Q: A lone phenylalanine on a strand is the only aromatic residue at this site on the archaeal UPF0235 protein LFW1441_00406. The binder is a nanobody.

The target sequence: MRFVVRVTPNAKETAFFMRDGVFCCRLKAKPLEGKANRELEETLSEALGKKVKIVRGAKSREKTCETDANEDDLKKIFDAGVAEPGQKGQ

The starting nanobody: QVQLQESGGGLVQAGGSLRLSCAVSGISVGTTNMYWYRQAPGKQRELVAIIFKKGRTAYADSAKGRFTISRDNTKNTVYLQMDNLKPEDTAVYYCNASEDGSNYWGQGTQVTVSS

Structure prediction before any mutation:
Amino acid sequence: MRFVVRVTPNAKETAFFMRDGVFCCRLKAKPLEGKANRELEETLSEALGKKVKIVRGAKSREKTCETDANEDDLKKIFDAGVAEPGQKGQ
Amino acid sequence: QVQLQESGGGLVQAGGSLRLSCAVSGISVGTTNMYWYRQAPGKQRELVAIIFKKGRTAYADSAKGRFTISRDNTKNTVYLQMDNLKPEDTAVYYCNASEDGSNYWGQGTQVTVSS
């Protein structure tokens, strides 16, 4: 399936949430040399348990991603509005 | 068949602590995203915490700083450590596993926090 995510790089914490019906993600990576794109793909792939690739908008804040993950699994994470703790909680 | 069974709930005074357990069979907690949800009477069920299959964790705002999700892969068990409990934490707590569109739920364990 394909889905759009709005990305905020250079954040203090990684977070997943919904805003105005849009999937939103804060990432710690700086928007340099594809680092934020790699972190987005890795972070979402980990969270969904399926490979996630950016297929459109690599240089945009709004990115189109493709995954074999189920839409319900995607919504489950983003609808809840969760954030990863800093360096503890693992 | 996949089974999830919660335990460790009970009555506790505000400021107290509880540790919930979720015993899992049929799937491995080390290779599956595991979730804690809660539902108070008359409220929608809400996500409290996630442990992702690769070990990262995430929390709802209501749980951050007070609750800790963890797992023991050798016992195939997921835990929720709940500290500094408040009456607002009173709910049935559910363990959940989700993989490839499949959803597995436990029967829940009651947590009651008195003021």
């Amino acid at each position: 399936m394909r889905f759009v995510v709005r990305v905020t790089p250079n954040a203090k914490e990684t977070a997943f949430f919904m805003r105005d019906g849009v999937f939103c993600c804060r990432l710690k990576a700086k928007p340099l040399e594809g680092k934020a794109n790699r972190e987005l793909e890795e972070t979402l792939s980990e969270a969904l348990g399926k490979k996630v690739k950016i297929v459109r908008g690599a240089k945009s804040r709004e990115k189109t991603c493709e995954t074999d993950a189920n839409e319900d699994d995607l919504k489950k994470i983003f609808d809840a509005g969760v954030a990863e703790p800093g360096q503890k909680g693992q | 068949q996949v089974q999830l069974q919660e335990s460790g709930g009970g009555l506790v005074q505000a400021g107290g602590s509880l540790r919930l357990s979720c015993a899992v069979s049929g799937i491995s907690v080390g290779t599956t995203n595991m979730y804690w949800y809660r539902q108070a009477p008359g409220k929608q069920r809400e996500l409290v915490a996630i442990i992702f299959k690769k070990g990262r964790t995430a929390y709802a705002d209501s749980a951050k700083g007070r609750f800790t999700i963890s797992r023991d892969n050798t016992k195939n068990t997921v835990y929720l450590q709940m500290d500094n409990l408040k009456p607002e934490d009173t709910a049935v707590y559910y363990c959940n596993a989700s993989e490839d569109g499949s959803n597995y739920w436990g029967q829940g364990t009651q947590v009651t926090v008195s003021s």

How are its variants judged?

A: Every structure and outcome is a computed prediction, with no lab measurement behind it. Numbering is sequential along each chain and follows no antibody scheme.

Q: What happens with the binder substitutions S to T at position 28 and G to N at position 101?

A: The variant is a poorer predicted binder than the start. In CDR1, S28 has no steady target contact, while G101 in CDR3 grazes target N70 and D73. The variant has no reliable pose, and neither substitution can be singled out.

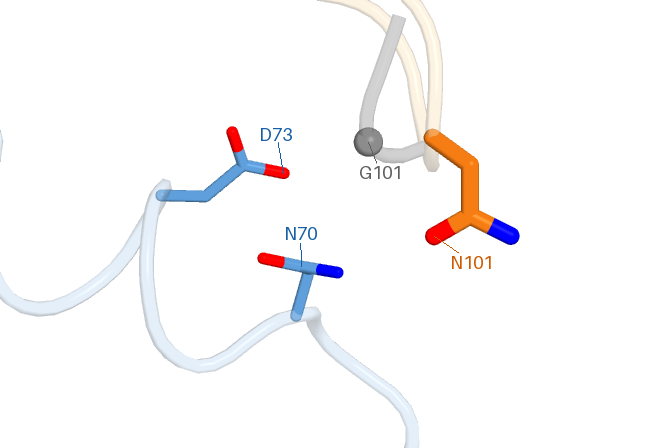
G to N at position 101, overlaid on the earlier pose near target N70 and D73, with the old side chain gray, the new orange and target residues blue. Dashes in these pictures mark polar contacts in a single prediction; the description keeps to bonds found in a majority of the models.

Q: And G to D at position 101 alone?

A: It is expected to hurt badly, leaving the pose uncertain. A carboxylate here may repel target D73, or the loop may need glycine's flexibility in this setting.

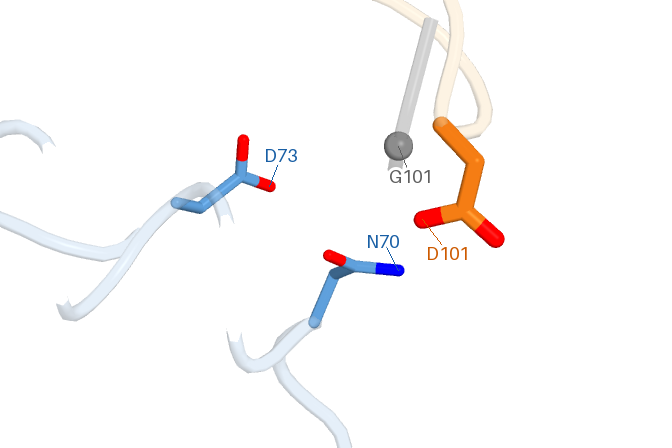
G to D at position 101, overlaid on the earlier pose beside target N70 and D73.

Q: What about T to V at position 57 with S to D at position 98?

A: The pair comes out far behind in the prediction. T57 in CDR2 brushes target E84 and P85, and S98 in CDR3 hydrogen-bonds to target D73. Facing aspartates could repel, but the substitutions are not separated and no dependable pose emerges.

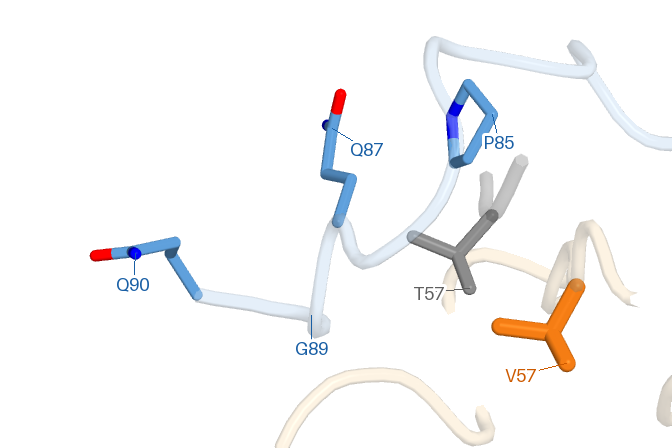
T to V at position 57, with target P85, Q87, G89 and Q90.

Q: R to K at position 56?

A: This is predicted to weaken binding sharply. R56 in CDR2 forms salt bridges with target E46 and E84, while the lysine variant cannot be placed reliably. Charge alone seems insufficient: arginine's broad guanidinium group may be needed to span both acids.

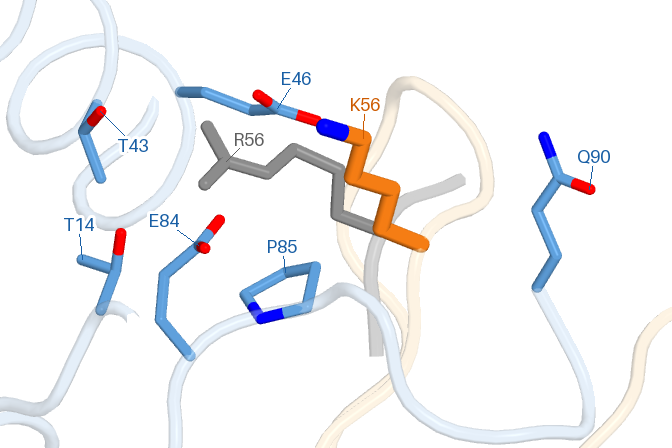
R to K at position 56, with target T14, T43, E46 and E84.

Q: K to S at position 53?

A: That gives a much poorer predicted binder, with an unresolved pose. K53 in CDR2 rests against target G49, and serine is probably too short to keep that contact.

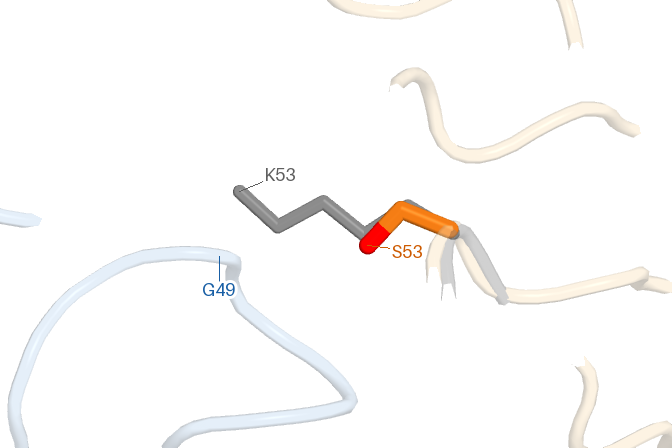
K to S at position 53, overlaid on the earlier pose beside target G49.

Q: How does R to H at position 56 fare?

A: It is predicted to diminish binding greatly, and no clear pose emerges. Shorter and mostly neutral, histidine is presumably unable to bridge target E46 and E84 as arginine does.

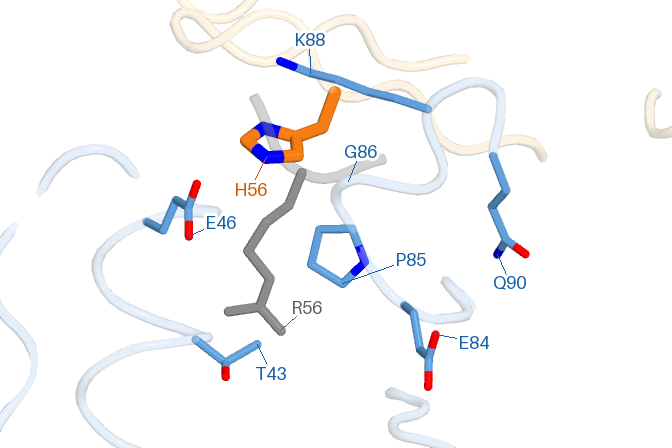
R to H at position 56, with target T43, E46, E84 and P85.

Q: F to Y at position 52?

A: It comes out behind in the prediction. F52 in CDR2 lies against A47 on a target helix. A hydroxyl may be awkward to bury at this nonpolar contact, though the variant's pose is too uncertain to tell.

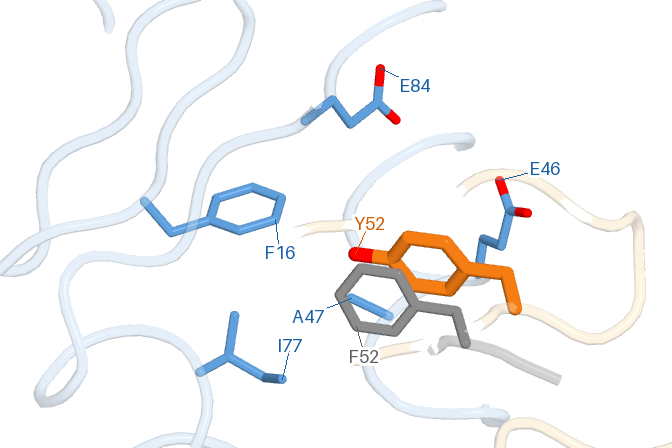
F to Y at position 52, with target F16, E46, A47 and I77.

Q: F to L at position 52, together with K to S at position 53?

A: The combination is expected to hurt greatly. It alters the residues touching target A47 and G49 and yields no trustworthy pose. Serine alone already does badly, so leucine's own effect is unknown.

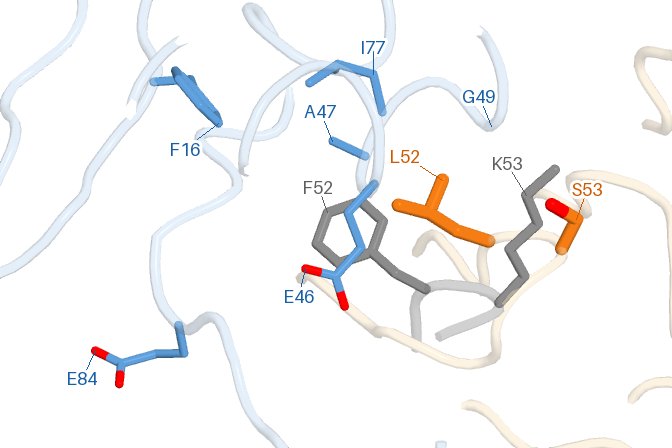
F to L at position 52 and K to S at position 53, with target E46, A47 and G49.

Q: And F to W at position 52?

A: This is a far poorer predicted binder, again without a settled pose. The larger indole may not fit where phenylalanine meets target A47. The start remains the best design so far.

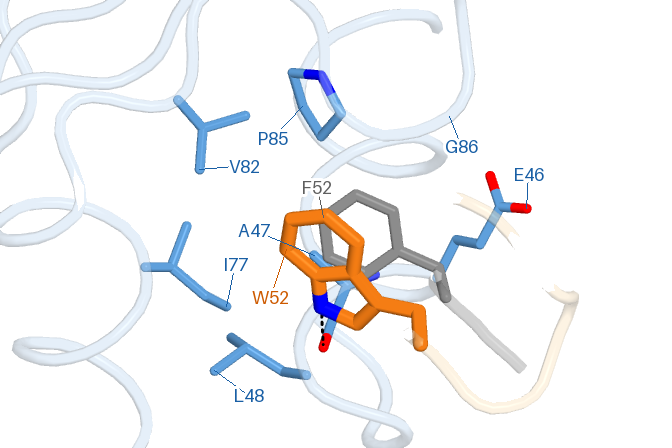
F to W at position 52, with target E46, A47, L48 and I77.

Q: What does A to F at position 58 do?

A: It is predicted to boost binding greatly, making this the best design so far. A58 in CDR2 touches target V82 and E84. Phenylalanine keeps both and reaches target T14, A83 and F16, the strand's aromatic residue. Binder N33 also gains a hydrogen bond to the backbone of target E46. The ring likely fills a partly nonpolar space that alanine leaves empty.

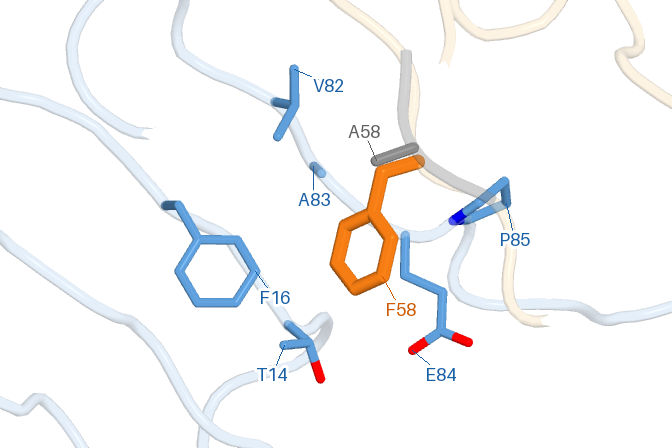
A to F at position 58, with target T14, F16, V82, A83 and E84.

Q: On that design, what about S to T at position 28 and G to N at position 101?

A: The pair now comes out ahead in the prediction and is kept. Position 28 still has no steady target contact, position 101 grazes target N70 before and after, and binder D100 loses its salt bridge to target K50. These contacts do not explain the gain, but the reversal shows that an outcome can depend on the surrounding design.

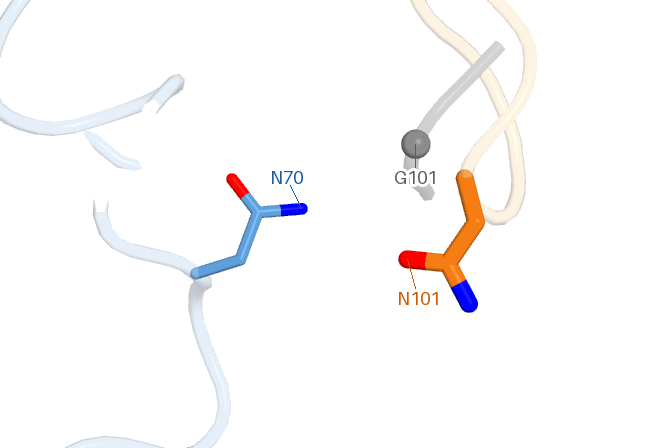
G to N at position 101, beside target N70.

Q: I to F at position 50?

A: It is predicted to weaken binding markedly, so isoleucine stays. Both side chains at this CDR2 position lie against target V82, leaving the contacts uninformative. The rigid ring may crowd its neighbours.

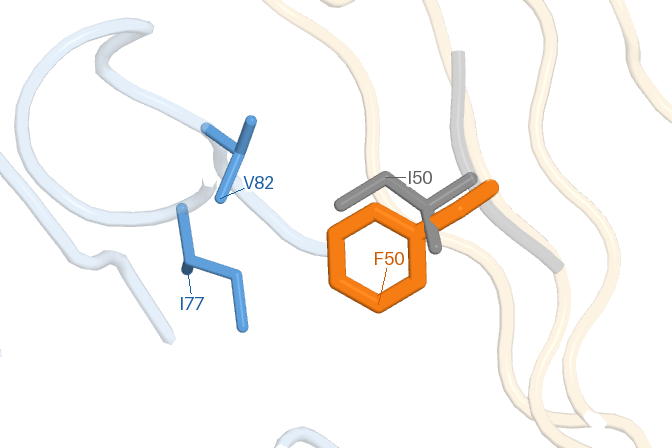
I to F at position 50, with target I77 and V82.

Q: K to N at position 54?

A: The variant falls far behind in the prediction and is dropped. Either residue only skims target E46, but binder I50 loses its contact with target V82. That suggests an indirect effect on how CDR2 sits.

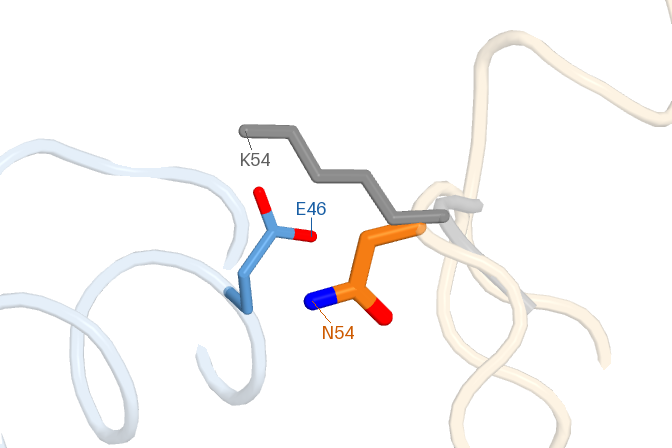
K to N at position 54, beside target E46.

Q: What about N to L at position 33 with S to R at position 98?

A: Together they are predicted to strengthen binding, and both carry forward. In CDR1, N33 hydrogen-bonds to the backbone of target E46 and A47, whereas leucine lightly touches the stretch from E46 to G49. Position 98 trades a hydrogen bond, by now with target K76, for a salt bridge with target D73.

Elsewhere, binder Y35 leaves target K76 and hydrogen-bonds to the backbone of target A47. Binder L47 shifts from target A80 to I77, binder F52 gains target T43, and binder I50 loses target V82. The new charge pair plausibly contributes, but neither substitution is tested alone.

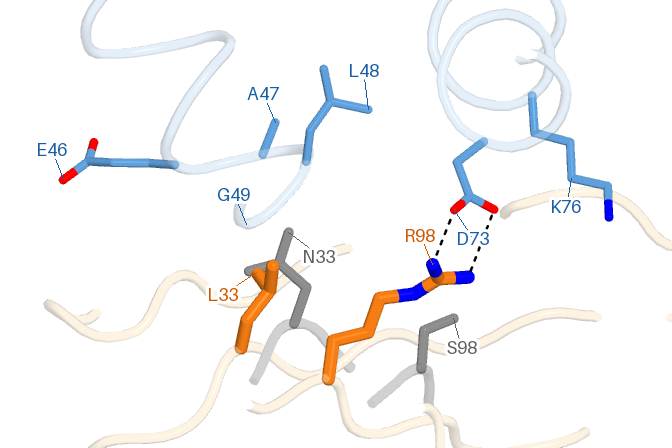
N to L at position 33 and S to R at position 98, with target E46 through G49, D73 and K76.

Q: Y to W at position 35 and R to Y at position 56?

A: These are expected to hurt severely, and no reliable pose remains. Y35 in CDR1 bonds to the backbone of target A47, and R56 pairs with target E46 and E84. Tryptophan lacks the hydroxyl and tyrosine lacks the charge, so either could be responsible.

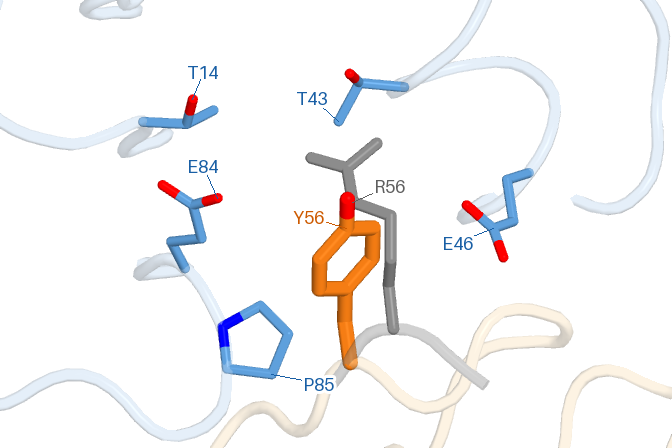
R to Y at position 56, with target T14, T43, E46 and E84.

Q: L to Y at position 33 plus F to W at position 52?

A: The result is a much poorer predicted binder than the best design so far. Y33 presses on target E46 and G49, which leucine only brushes, and W52 keeps phenylalanine's contacts with target T43, E46 and A47. However, binder R56 loses its salt bridge to target E46, and binder D61 its backbone hydrogen bond to target G81. The added bulk may displace those pairings.

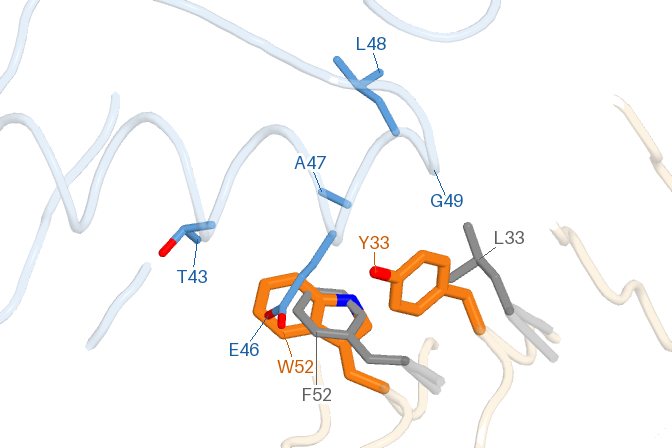
F to W at position 52 and L to Y at position 33, with target T43 and E46 through G49.

Q: L to Q at position 33 with Y to T at position 59?

A: This pair is predicted to diminish binding steeply. Q33 replaces leucine's light touch with packing against target E46 and a hydrogen bond to its backbone. In CDR2, T59 keeps the backbone hydrogen bond to target A83 but loses tyrosine's contact with target P85. Binder Y35 and I50 gain packing against target A47, while binder R56 loses its bridge to target E46 and nears the like-charged target K28. The losses and repulsion probably outweigh the gains.

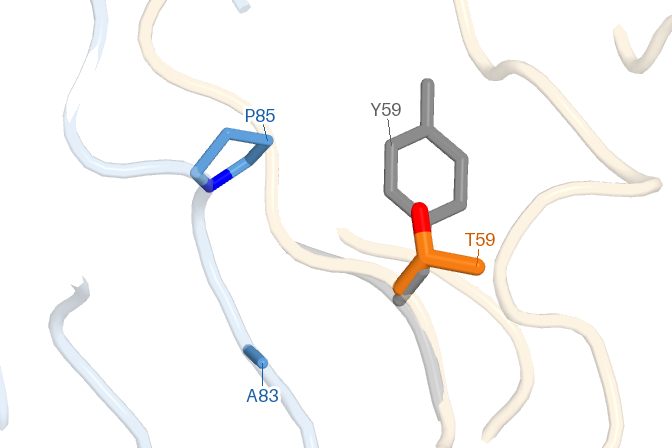
Y to T at position 59, with target A83 and P85.

Q: Which design is best overall?

A: The one combining S to T at position 28, N to L at position 33, A to F at position 58, S to R at position 98 and G to N at position 101. It is a far better predicted binder than the start, with a confidently modelled interface.

Its sequence: QVQLQESGGGLVQAGGSLRLSCAVSGITVGTTLMYWYRQAPGKQRELVAIIFKKGRTFYADSAKGRFTISRDNTKNTVYLQMDNLKPEDTAVYYCNAREDNSNYWGQGTQVTVSS

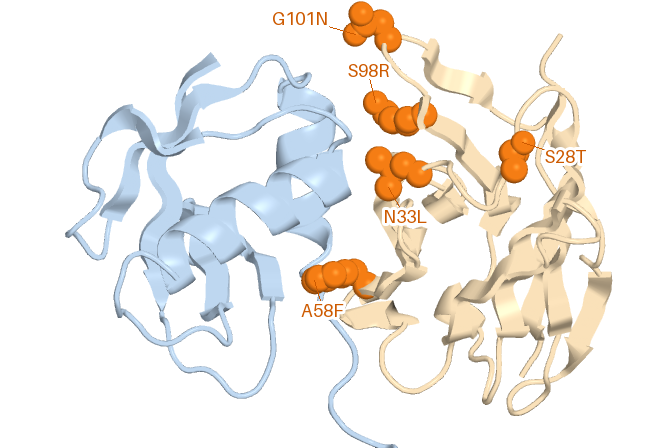
The whole final complex, with the target pale blue, the binder pale orange and side chains that differ from the start as orange spheres.

Q: What does this target want from a binder?

A: The predictions favor an interface centred on CDR2: phenylalanine at 58 against target T14, F16 and V82, phenylalanine at 52 against the helix bearing target A47, and arginine at 56 between target E46 and E84. Binder Y59 covers target P85, and backbone hydrogen bonds from binder Y59 and D61 hold target A80, G81 and A83.

Around that core, binder L47 supplies nonpolar packing, binder Y35 and N101 hydrogen-bond to target A47 and K50 respectively, and the positive binder K64 and R98 meet target E13 and D73.

The predictions disfavor larger rings at 52, phenylalanine at 50, shorter neutral replacements for the lysines at 53 and 54, replacing R56 even with lysine, and probably acids near target D73. Extra contacts are not expected to help when they come at the cost of R56's bridge to target E46.